An asparagine in a loop of the target, a putative transcriptional regulator from Paenibacillus, is where the first and third complementarity-determining regions (CDRs) of the starting nanobody converge. Its side-chain amide can both donate and accept hydrogen bonds. Every structure and binding outcome described here comes from computational prediction, and none has been measured.

The target has the sequence: MELTVRIRLKDILQERNMSQHQLAKLTDLRPSTISDLCKPTISRVYLSTIAVICGALNISVNDLIVMEPPIPS

The starting nanobody is: QVQLQESGGGLVQAGGSLRLSCAASRSIDSFNTLNWYRQPPGMQRELVATIIYNGNTAYADSVKGRFTISRDRARNTVYLQMNSLKPEDTGVYYCNAGTLGYTAGGFYDYWGQGTQVTVSS

Co-folded model of the target and the binder:
């Protein structure tokens, strides 16, 4: 069994009915940065990008970045 | 504890304007996000406009160019200026504010009670 890390940005945007374009405007991130974070192949992200996204969406890092399988709380 | 109180809703004819206000019980500078949501009749609540801590804004495509979110720090108030109103803008409008909280590992957000906006054709 292999532990993996997944970025839930695509899921969160769908839950909020928010487009990637809207998030790019809020964060001042490039649209390509946002679209890359929504891809299952994403493997690197700056900590500053995580902070900006979490602040703009008012979510925790744990809401954005999850372990698979989930760690019990 | 934060309280949000919306006002300014009402009945207006299509093409008209309304300005919604949301008064906060504490400084609005303490929030990461300030939002307006709406719930059209028989539909799910949807995000309409956002302003975040750095002043950047974003809008739903359906209201872009017609609605403007703003804030007045001196009055601890968030506004939604709604111009060129359409019948499809009808719904209950909610103010929402998000802040950082480090209890149980979560962020907190707060909701107003809502104000009705009805746009007649």
């Amino acid at each position: 069994m292999e532990l993996t890390v997944r970025i839930r940005l695509k899921d969160i945007l769908q839950e909020r009915n928010m487009s990637q374009h809207q998030l790019a405007k809020l964060t001042d991130l490039r649209p390509s940065t946002i679209s890359d974070l929504c891809k299952p192949t994403i493997s690197r992200v700056y900590l500053s990008t995580i902070a900006v996204i979490c602040g703009a969406l008012n979510i925790s890092v744990n809401d954005l970045i999850v372990m698979e399988p989930p760690i019990p709380s | 504890q934060v309280q949000l109180q919306e006002s300014g809703g009402g009945l207006v004819q299509a093409g008209g304007s309304l300005r919604l206000s949301c008064a906060a019980s504490r400084s609005i500078d303490s929030f990461n996000t300030l939002n307006w949501y709406r719930q059209p009749p028989g539909m799910q609540r949807e995000l309409v406009a956002t302003i975040i801590y750095n002043g950047n804004t974003a809008y739903a495509d359906s209201v872009k160019g017609r609605f403007t979110i703003s804030r007045d720090r001196a009055r601890n108030t968030v506004y939604l200026q709604m111009n060129s109103l359409k019948p499809e803008d009808t719904g209950v409008y909610y103010c929402n504010a998000g802040t950082l909280g480090y209890t149980a590992g979560g962020f907190y957000d707060y909701w107003g009670q809502g104000t009705q906006v009805t746009v007649s054709s």

Residues are numbered sequentially along each chain, without an antibody numbering scheme. The target's asparagine, Asn58, hydrogen-bonds to binder Asn32 and the backbone of Tyr108, while binder Thr33 and Phe107 rest against it. CDR2 covers the neighbouring helical surface, where binder Thr50, Ile52, Asn56 and Ala58 surround target Leu26. Each trial mutates the current lead, initially the starting nanobody, and is compared with it.

Trial 1, Thr99→Val in CDR3, leaves predicted binding essentially unchanged. Threonine only grazes target Asn58, whereas the valine backbone hydrogen-bonds to it. Binder Ala58 meanwhile loses contact with target Gln22, which may offset the gain. The mutation is not kept.

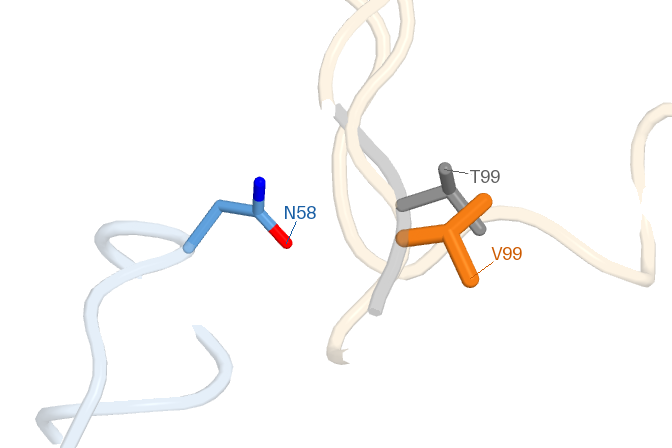
Thr99→Val beside target Asn58, with the old side chain in gray, the new one in orange and the target in blue. These views use one predicted model apiece and draw its polar contacts as dashes; the text follows the consensus of the predictions, so the two can differ.

Tyr108→Glu, in trial 2, is level with the current lead by the score and is set aside. This CDR3 position bonds to target Asn58 through its backbone in both designs, which probably explains why an acid can stand in for an aromatic ring.

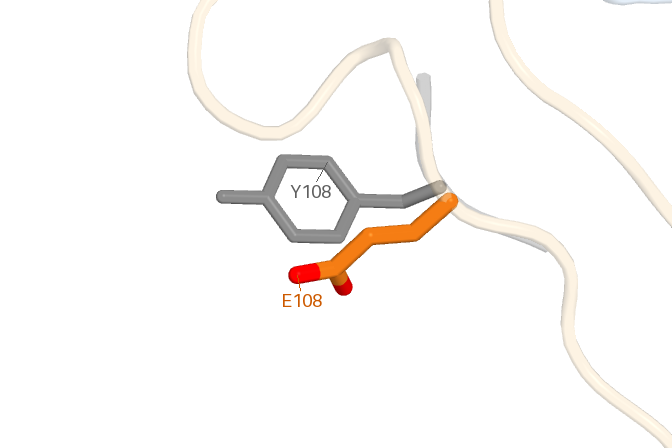
Tyr108→Glu, with no target residue near enough to be drawn.

Trial 3 introduces Tyr53→His/Asn56→Tyr into CDR2 and is predicted to bind more weakly. In the current lead, Tyr53 lies against target Gly55, and binder Asn56 hydrogen-bonds to target Asp28 and the backbone of Lys25 and Leu26. The variant cannot be placed reliably. A bulky ring may be unable to reproduce the amide's bonds, although either mutation could be responsible.

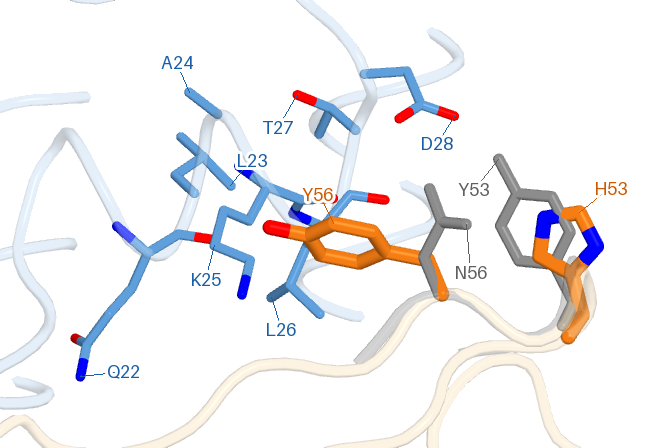
Tyr53→His/Asn56→Tyr laid onto the earlier design's pose, beside target residues Gln22 to Asp28.

With Tyr59→Pro in trial 4, the nanobody is predicted to bind more tightly and becomes the current lead. The backbone hydrogen bond from this CDR2 position to target Gln22 survives, as proline's carbonyl can still accept one, and binder Ala58 gains contact with target Lys25. Proline may hold the segment in a shape that suits the helix.

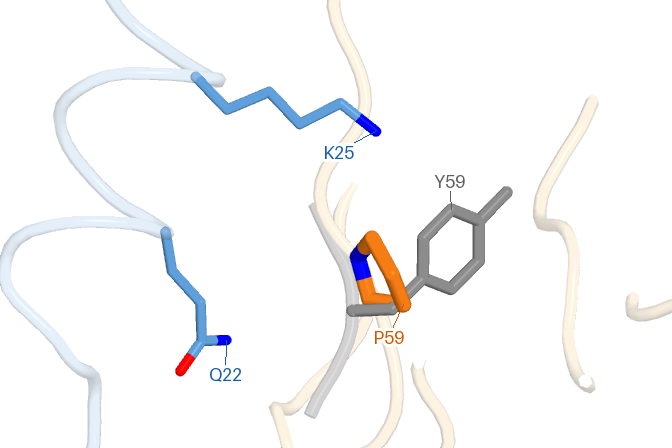
Tyr59→Pro near target Gln22 and Lys25.

Thr50→Asn/Phe107→Leu, in trial 5, is inferior by the score. Before mutation, Thr50 in CDR2 touches target Leu26, and Phe107 in CDR3 spans target Asn58, Ile59 and Ser60; afterwards, no dependable arrangement emerges. A more polar neighbour may suit the target leucine poorly, but the two effects cannot be separated.

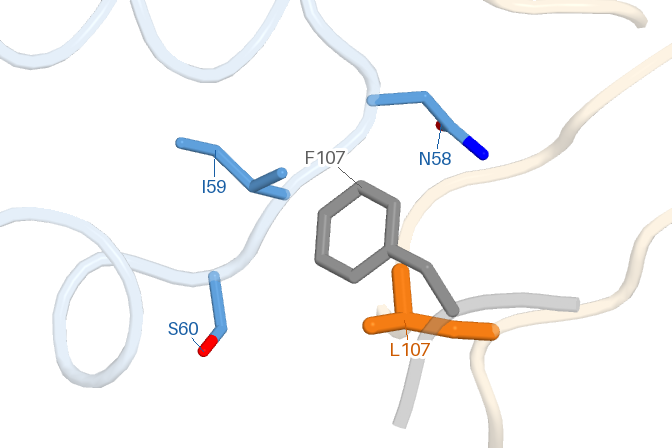
Phe107→Leu beside target Asn58, Ile59 and Ser60.

In trial 6, Gly98→Lys is predicted to bind more weakly. This CDR3 glycine lies at the edge of contact with target Asn58, and the variant's position on the target is uncertain. There may be no room for a long, charged side chain, or the loop may need glycine's conformational freedom.

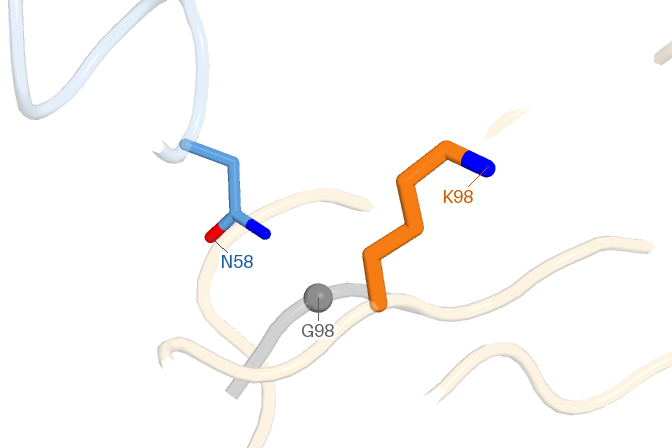
Gly98→Lys next to target Asn58.

Trial 7, Thr57→Pro/Phe107→Asn, is far inferior by the score and yields no trustworthy complex. Thr57 in CDR2 only brushes target Lys25 and Leu26, so any harm from proline may come through the backbone. Asparagine at 107 also removes a nonpolar surface from the target's Asn58 loop, and either change could account for the decline.

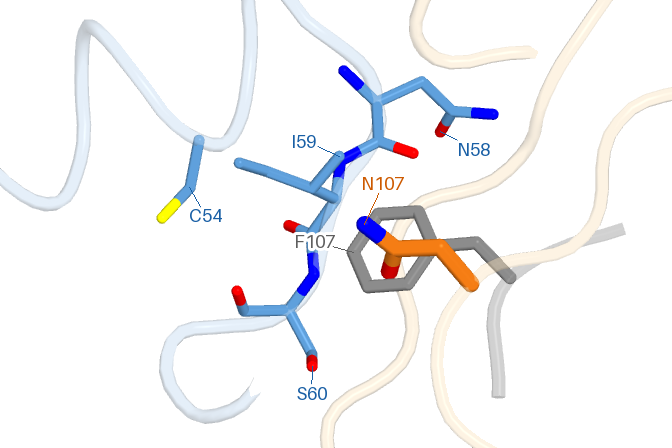
Phe107→Asn with target Cys54, Asn58, Ile59 and Ser60.

Phe107→Pro, alone in trial 8, is superior by the score and is carried forward. Proline keeps the contacts with target Asn58, Ile59 and Ser60, so an aromatic ring is not required. The backbones of binder Thr99 and Leu100 now hydrogen-bond to target Asn58, and binder Asn56 recovers an intermittent bond to the backbone of target Lys25. The rigid ring plausibly organises CDR3 around the target asparagine.

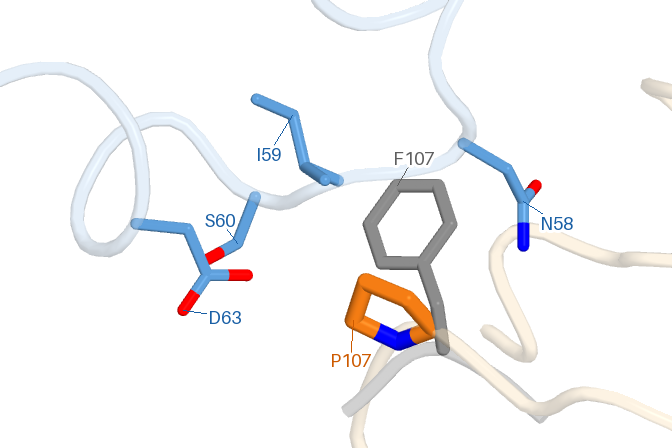
Phe107→Pro with target Asn58, Ile59, Ser60 and Asp63.

Trial 9 combines Ile52→Leu/Leu100→Phe, and the variant is predicted to bind more weakly. Leu52 still meets target Leu26 and Ala56, but Phe100 gives up the backbone bond to target Asn58, merely skimming it and Ile59. Binder Tyr53 leaves target Gly55, and bonds are lost from binder Asn56 to target Lys25 and from binder Tyr108 to target Asn58. Such scattered losses suggest a shifted fit, attributable to neither mutation alone.

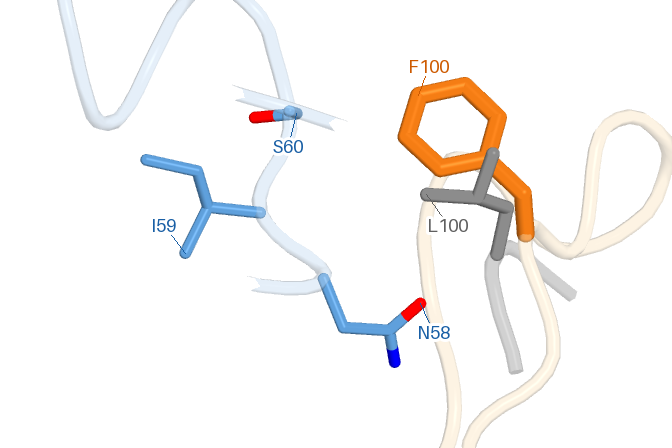
Leu100→Phe near target Asn58, Ile59 and Ser60.

By the score, Thr33→Asn in trial 10 is inferior. Either residue at this CDR1 position rests on target Asn58, but the variant loses the bonds from binder Tyr108 to that asparagine and from binder Asn56 to target Lys25. A new bond between framework Lys64 and target His21 apparently does not compensate. Threonine's branched shape may seat the binder better.

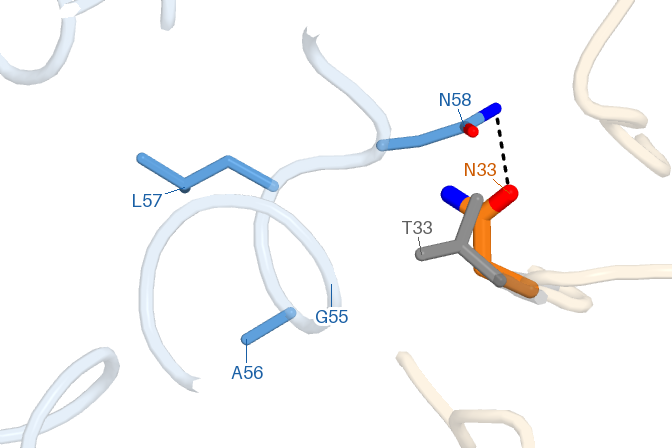
Thr33→Asn beside target Gly55, Ala56, Leu57 and Asn58.

Ile52→Trp, in trial 11, is predicted to bind far more weakly. Isoleucine fits against target Leu26 and Ala56, a small hydrophobic patch formed by two helices. The tryptophan variant finds no reliable placement, most likely because its indole is too large for that space.

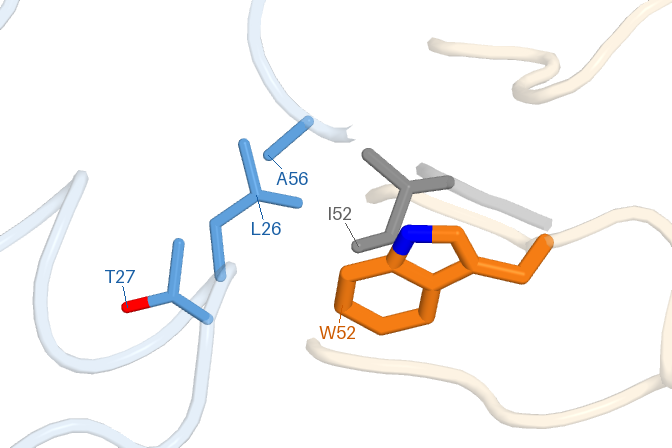
Ile52→Trp with target Leu26, Thr27 and Ala56.

Trial 12, Leu100→Pro/Tyr108→Ser, is superior by the score, and both CDR3 mutations enter the current lead. Ser108 retains the backbone bond to target Asn58, whereas Pro100 loses leucine's bond and most of its contact. Binder Asn32 settles against target Asn58 but loses a bond to the backbone of target Gly55, and binder Asn56 loses its bond to target Lys25. These contacts do not explain the improvement, though a stiffer loop might.

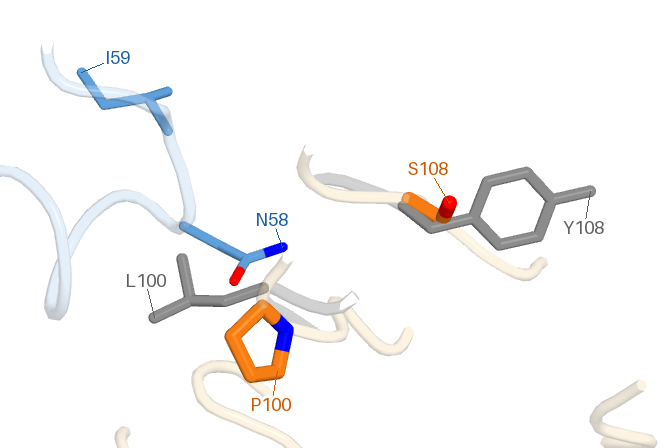
Leu100→Pro/Tyr108→Ser near target Asn58 and Ile59.

Asn56→Asp/Pro100→Gln is far inferior by the score in trial 13, with no credible bound arrangement. In the current lead, binder Asn56 lies on target Leu26 and bonds to its backbone and to target Asp28. Aspartate lacks the amide donor and would bring like charges together. This is a plausible cause, although removing Pro100, which scarcely meets the target, may also matter.

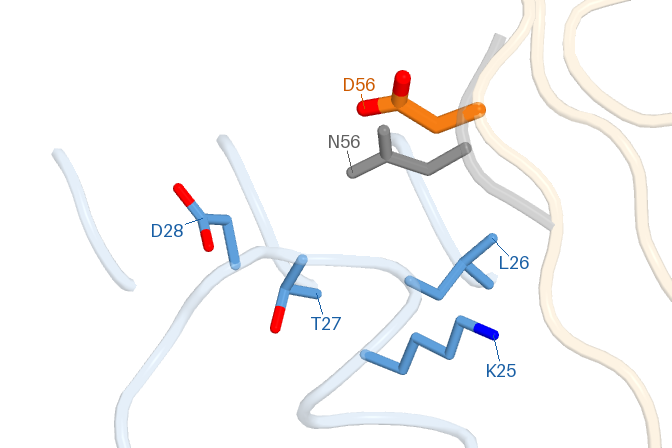
Asn56→Asp beside target Lys25, Leu26, Thr27 and Asp28.

In trial 14, Ala58→Lys/Pro107→Gly is predicted to bind far more weakly, and its placement is uncertain. Binder Ala58 sits against target Gln22, Lys25 and Leu26, where lysine could both crowd the helix and meet another positive charge. Glycine at 107 would forfeit proline's rigidity and its contact with the target's Asn58 loop. The trial does not distinguish these explanations.

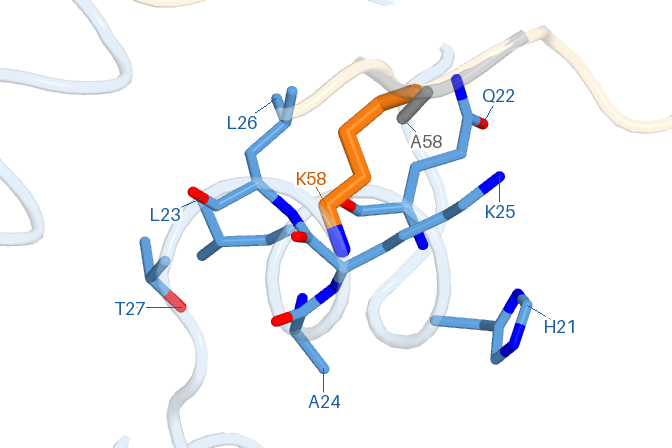
Ala58→Lys laid onto the earlier design's pose, beside target residues His21 to Thr27.

Trial 15, Asn32→Gln in CDR1, is equivalent by the score and is not retained. The longer amide still touches target Asn58 but transfers its hydrogen bond to the backbone of target Gly55, against which it also rests. Binder Asp61 gains a bond to target Ser19. The exchanges appear to balance.

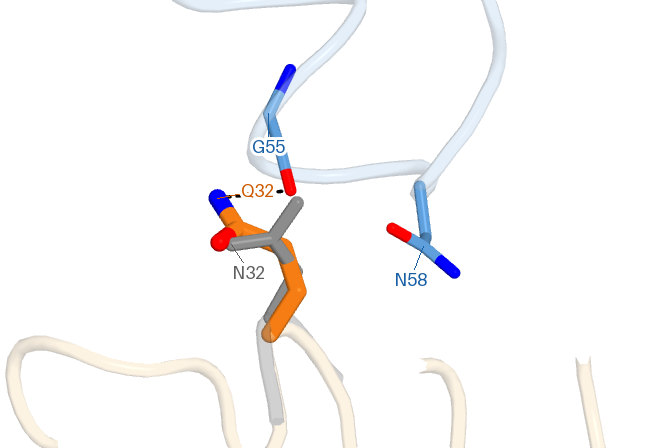
Asn32→Gln with target Gly55 and Asn58.

With Asn56→Val/Pro100→Ala, in trial 16, the design is far inferior by the score and cannot be positioned with confidence. Valine's side chain cannot make the bonds to target Asp28 and the Leu26 backbone, suggesting that their loss is costly even without charge repulsion. However, Pro100 is again replaced, so a loosened CDR3 remains a possible cause.

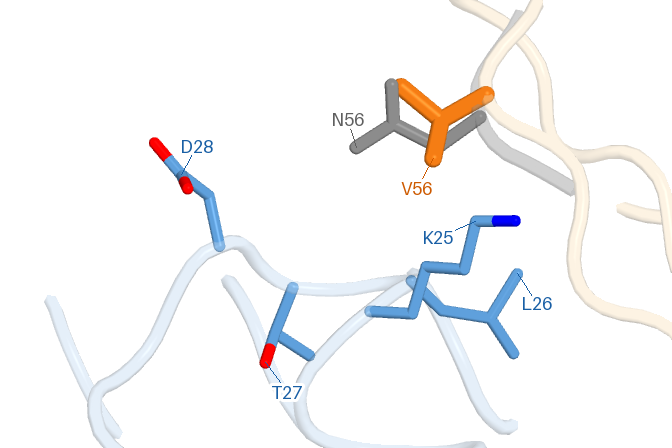
Asn56→Val beside target Lys25, Leu26, Thr27 and Asp28.

Pro59→His is predicted to bind more weakly in trial 17. The backbone bond to target Gln22 persists and binder Asn56 regains its bond to target Lys25, but binder Ala58 loses contact with that lysine. Since this contact arrives with proline and leaves with it, the ring probably helps position its neighbour.

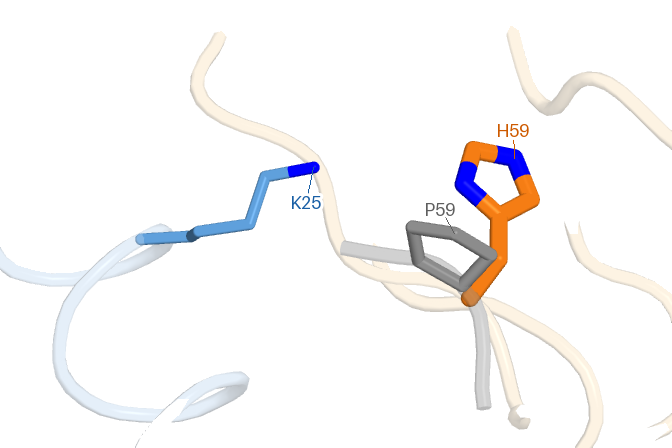
Pro59→His near target Lys25.

Trial 18, Thr99→Val/Gly105→Ser in CDR3, is predicted to bind more tightly and becomes the current lead. Position 99 bonds to target Asn58 through its backbone before and after, and position 105 has no persistent target contact, so the contacts offer no explanation. Because valine alone is neutral in trial 1, the gain may reflect Ser105, the pair, or valine within a loop that has since changed.

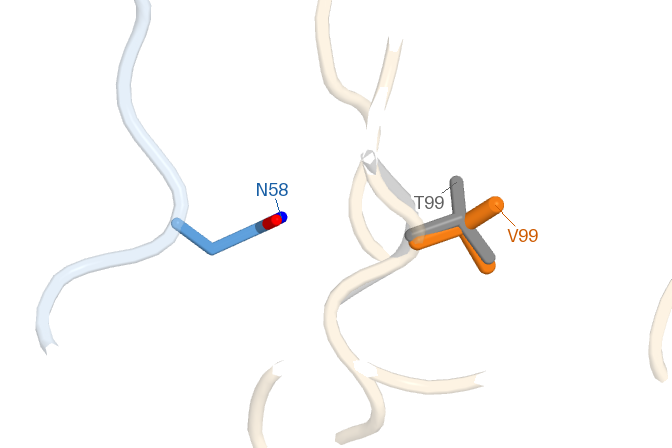
Thr99→Val next to target Asn58.

Thr57→Ser, in trial 19, makes no appreciable difference to predicted binding and is not adopted. Both residues only graze target Lys25 and Leu26, so threonine's methyl group seems dispensable. A bond from binder Asp61 to target Ser19 appears again, with no evident benefit.

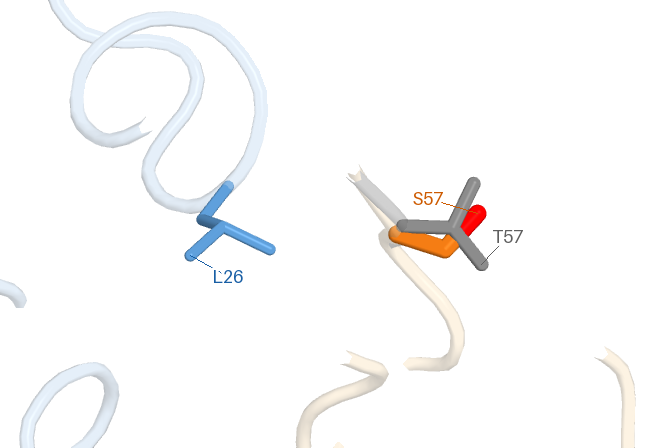
Thr57→Ser beside target Leu26.

The best design is therefore that of trial 18, carrying Tyr59→Pro/Thr99→Val/Leu100→Pro/Gly105→Ser/Phe107→Pro/Tyr108→Ser. It is far superior to the starting nanobody by the score, although its interface is predicted with only moderate confidence.

Its sequence is: QVQLQESGGGLVQAGGSLRLSCAASRSIDSFNTLNWYRQPPGMQRELVATIIYNGNTAPADSVKGRFTISRDRARNTVYLQMNSLKPEDTGVYYCNAGVPGYTASGPSDYWGQGTQVTVSS

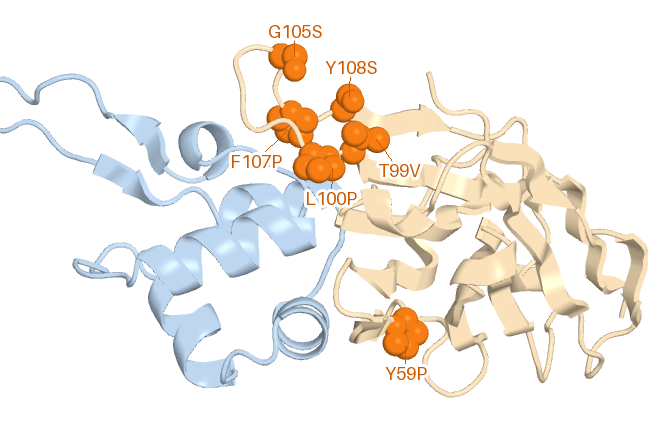
The final complex, with the target in pale blue, the binder in pale orange and the side chains that differ from the start as orange spheres.

Around target Leu26, the predictions favor a CDR2 surface of modest side chains. Binder Thr50 lies against the leucine, aliphatic Ile52 bridges it and target Ala56, and the small binder Ala58 fits along the helix. Binder Asn56 supplies a neutral amide for target Asp28 and the Leu26 backbone, while Tyr53 covers target Gly55. Among these, only position 52 is tested alone, so the other preferences are less certain. At binder position 59, proline is favored over tyrosine and histidine.

Around target Asn58, the predictions favor an amide at binder position 32, threonine at 33, glycine over lysine at 98 and proline at 107. CDR3 offers backbone hydrogen bonds from positions 99 and 108, whose side chains can vary, and Pro100 and Ser105 are supported only in combination with other mutations. The changes to avoid are added bulk at 52 or 98 and, more tentatively, a long cationic residue at binder position 58 or loss of the amide at 56. Overall, the predicted gains seem to come from shaping the binder's backbone to this site rather than from larger side chains.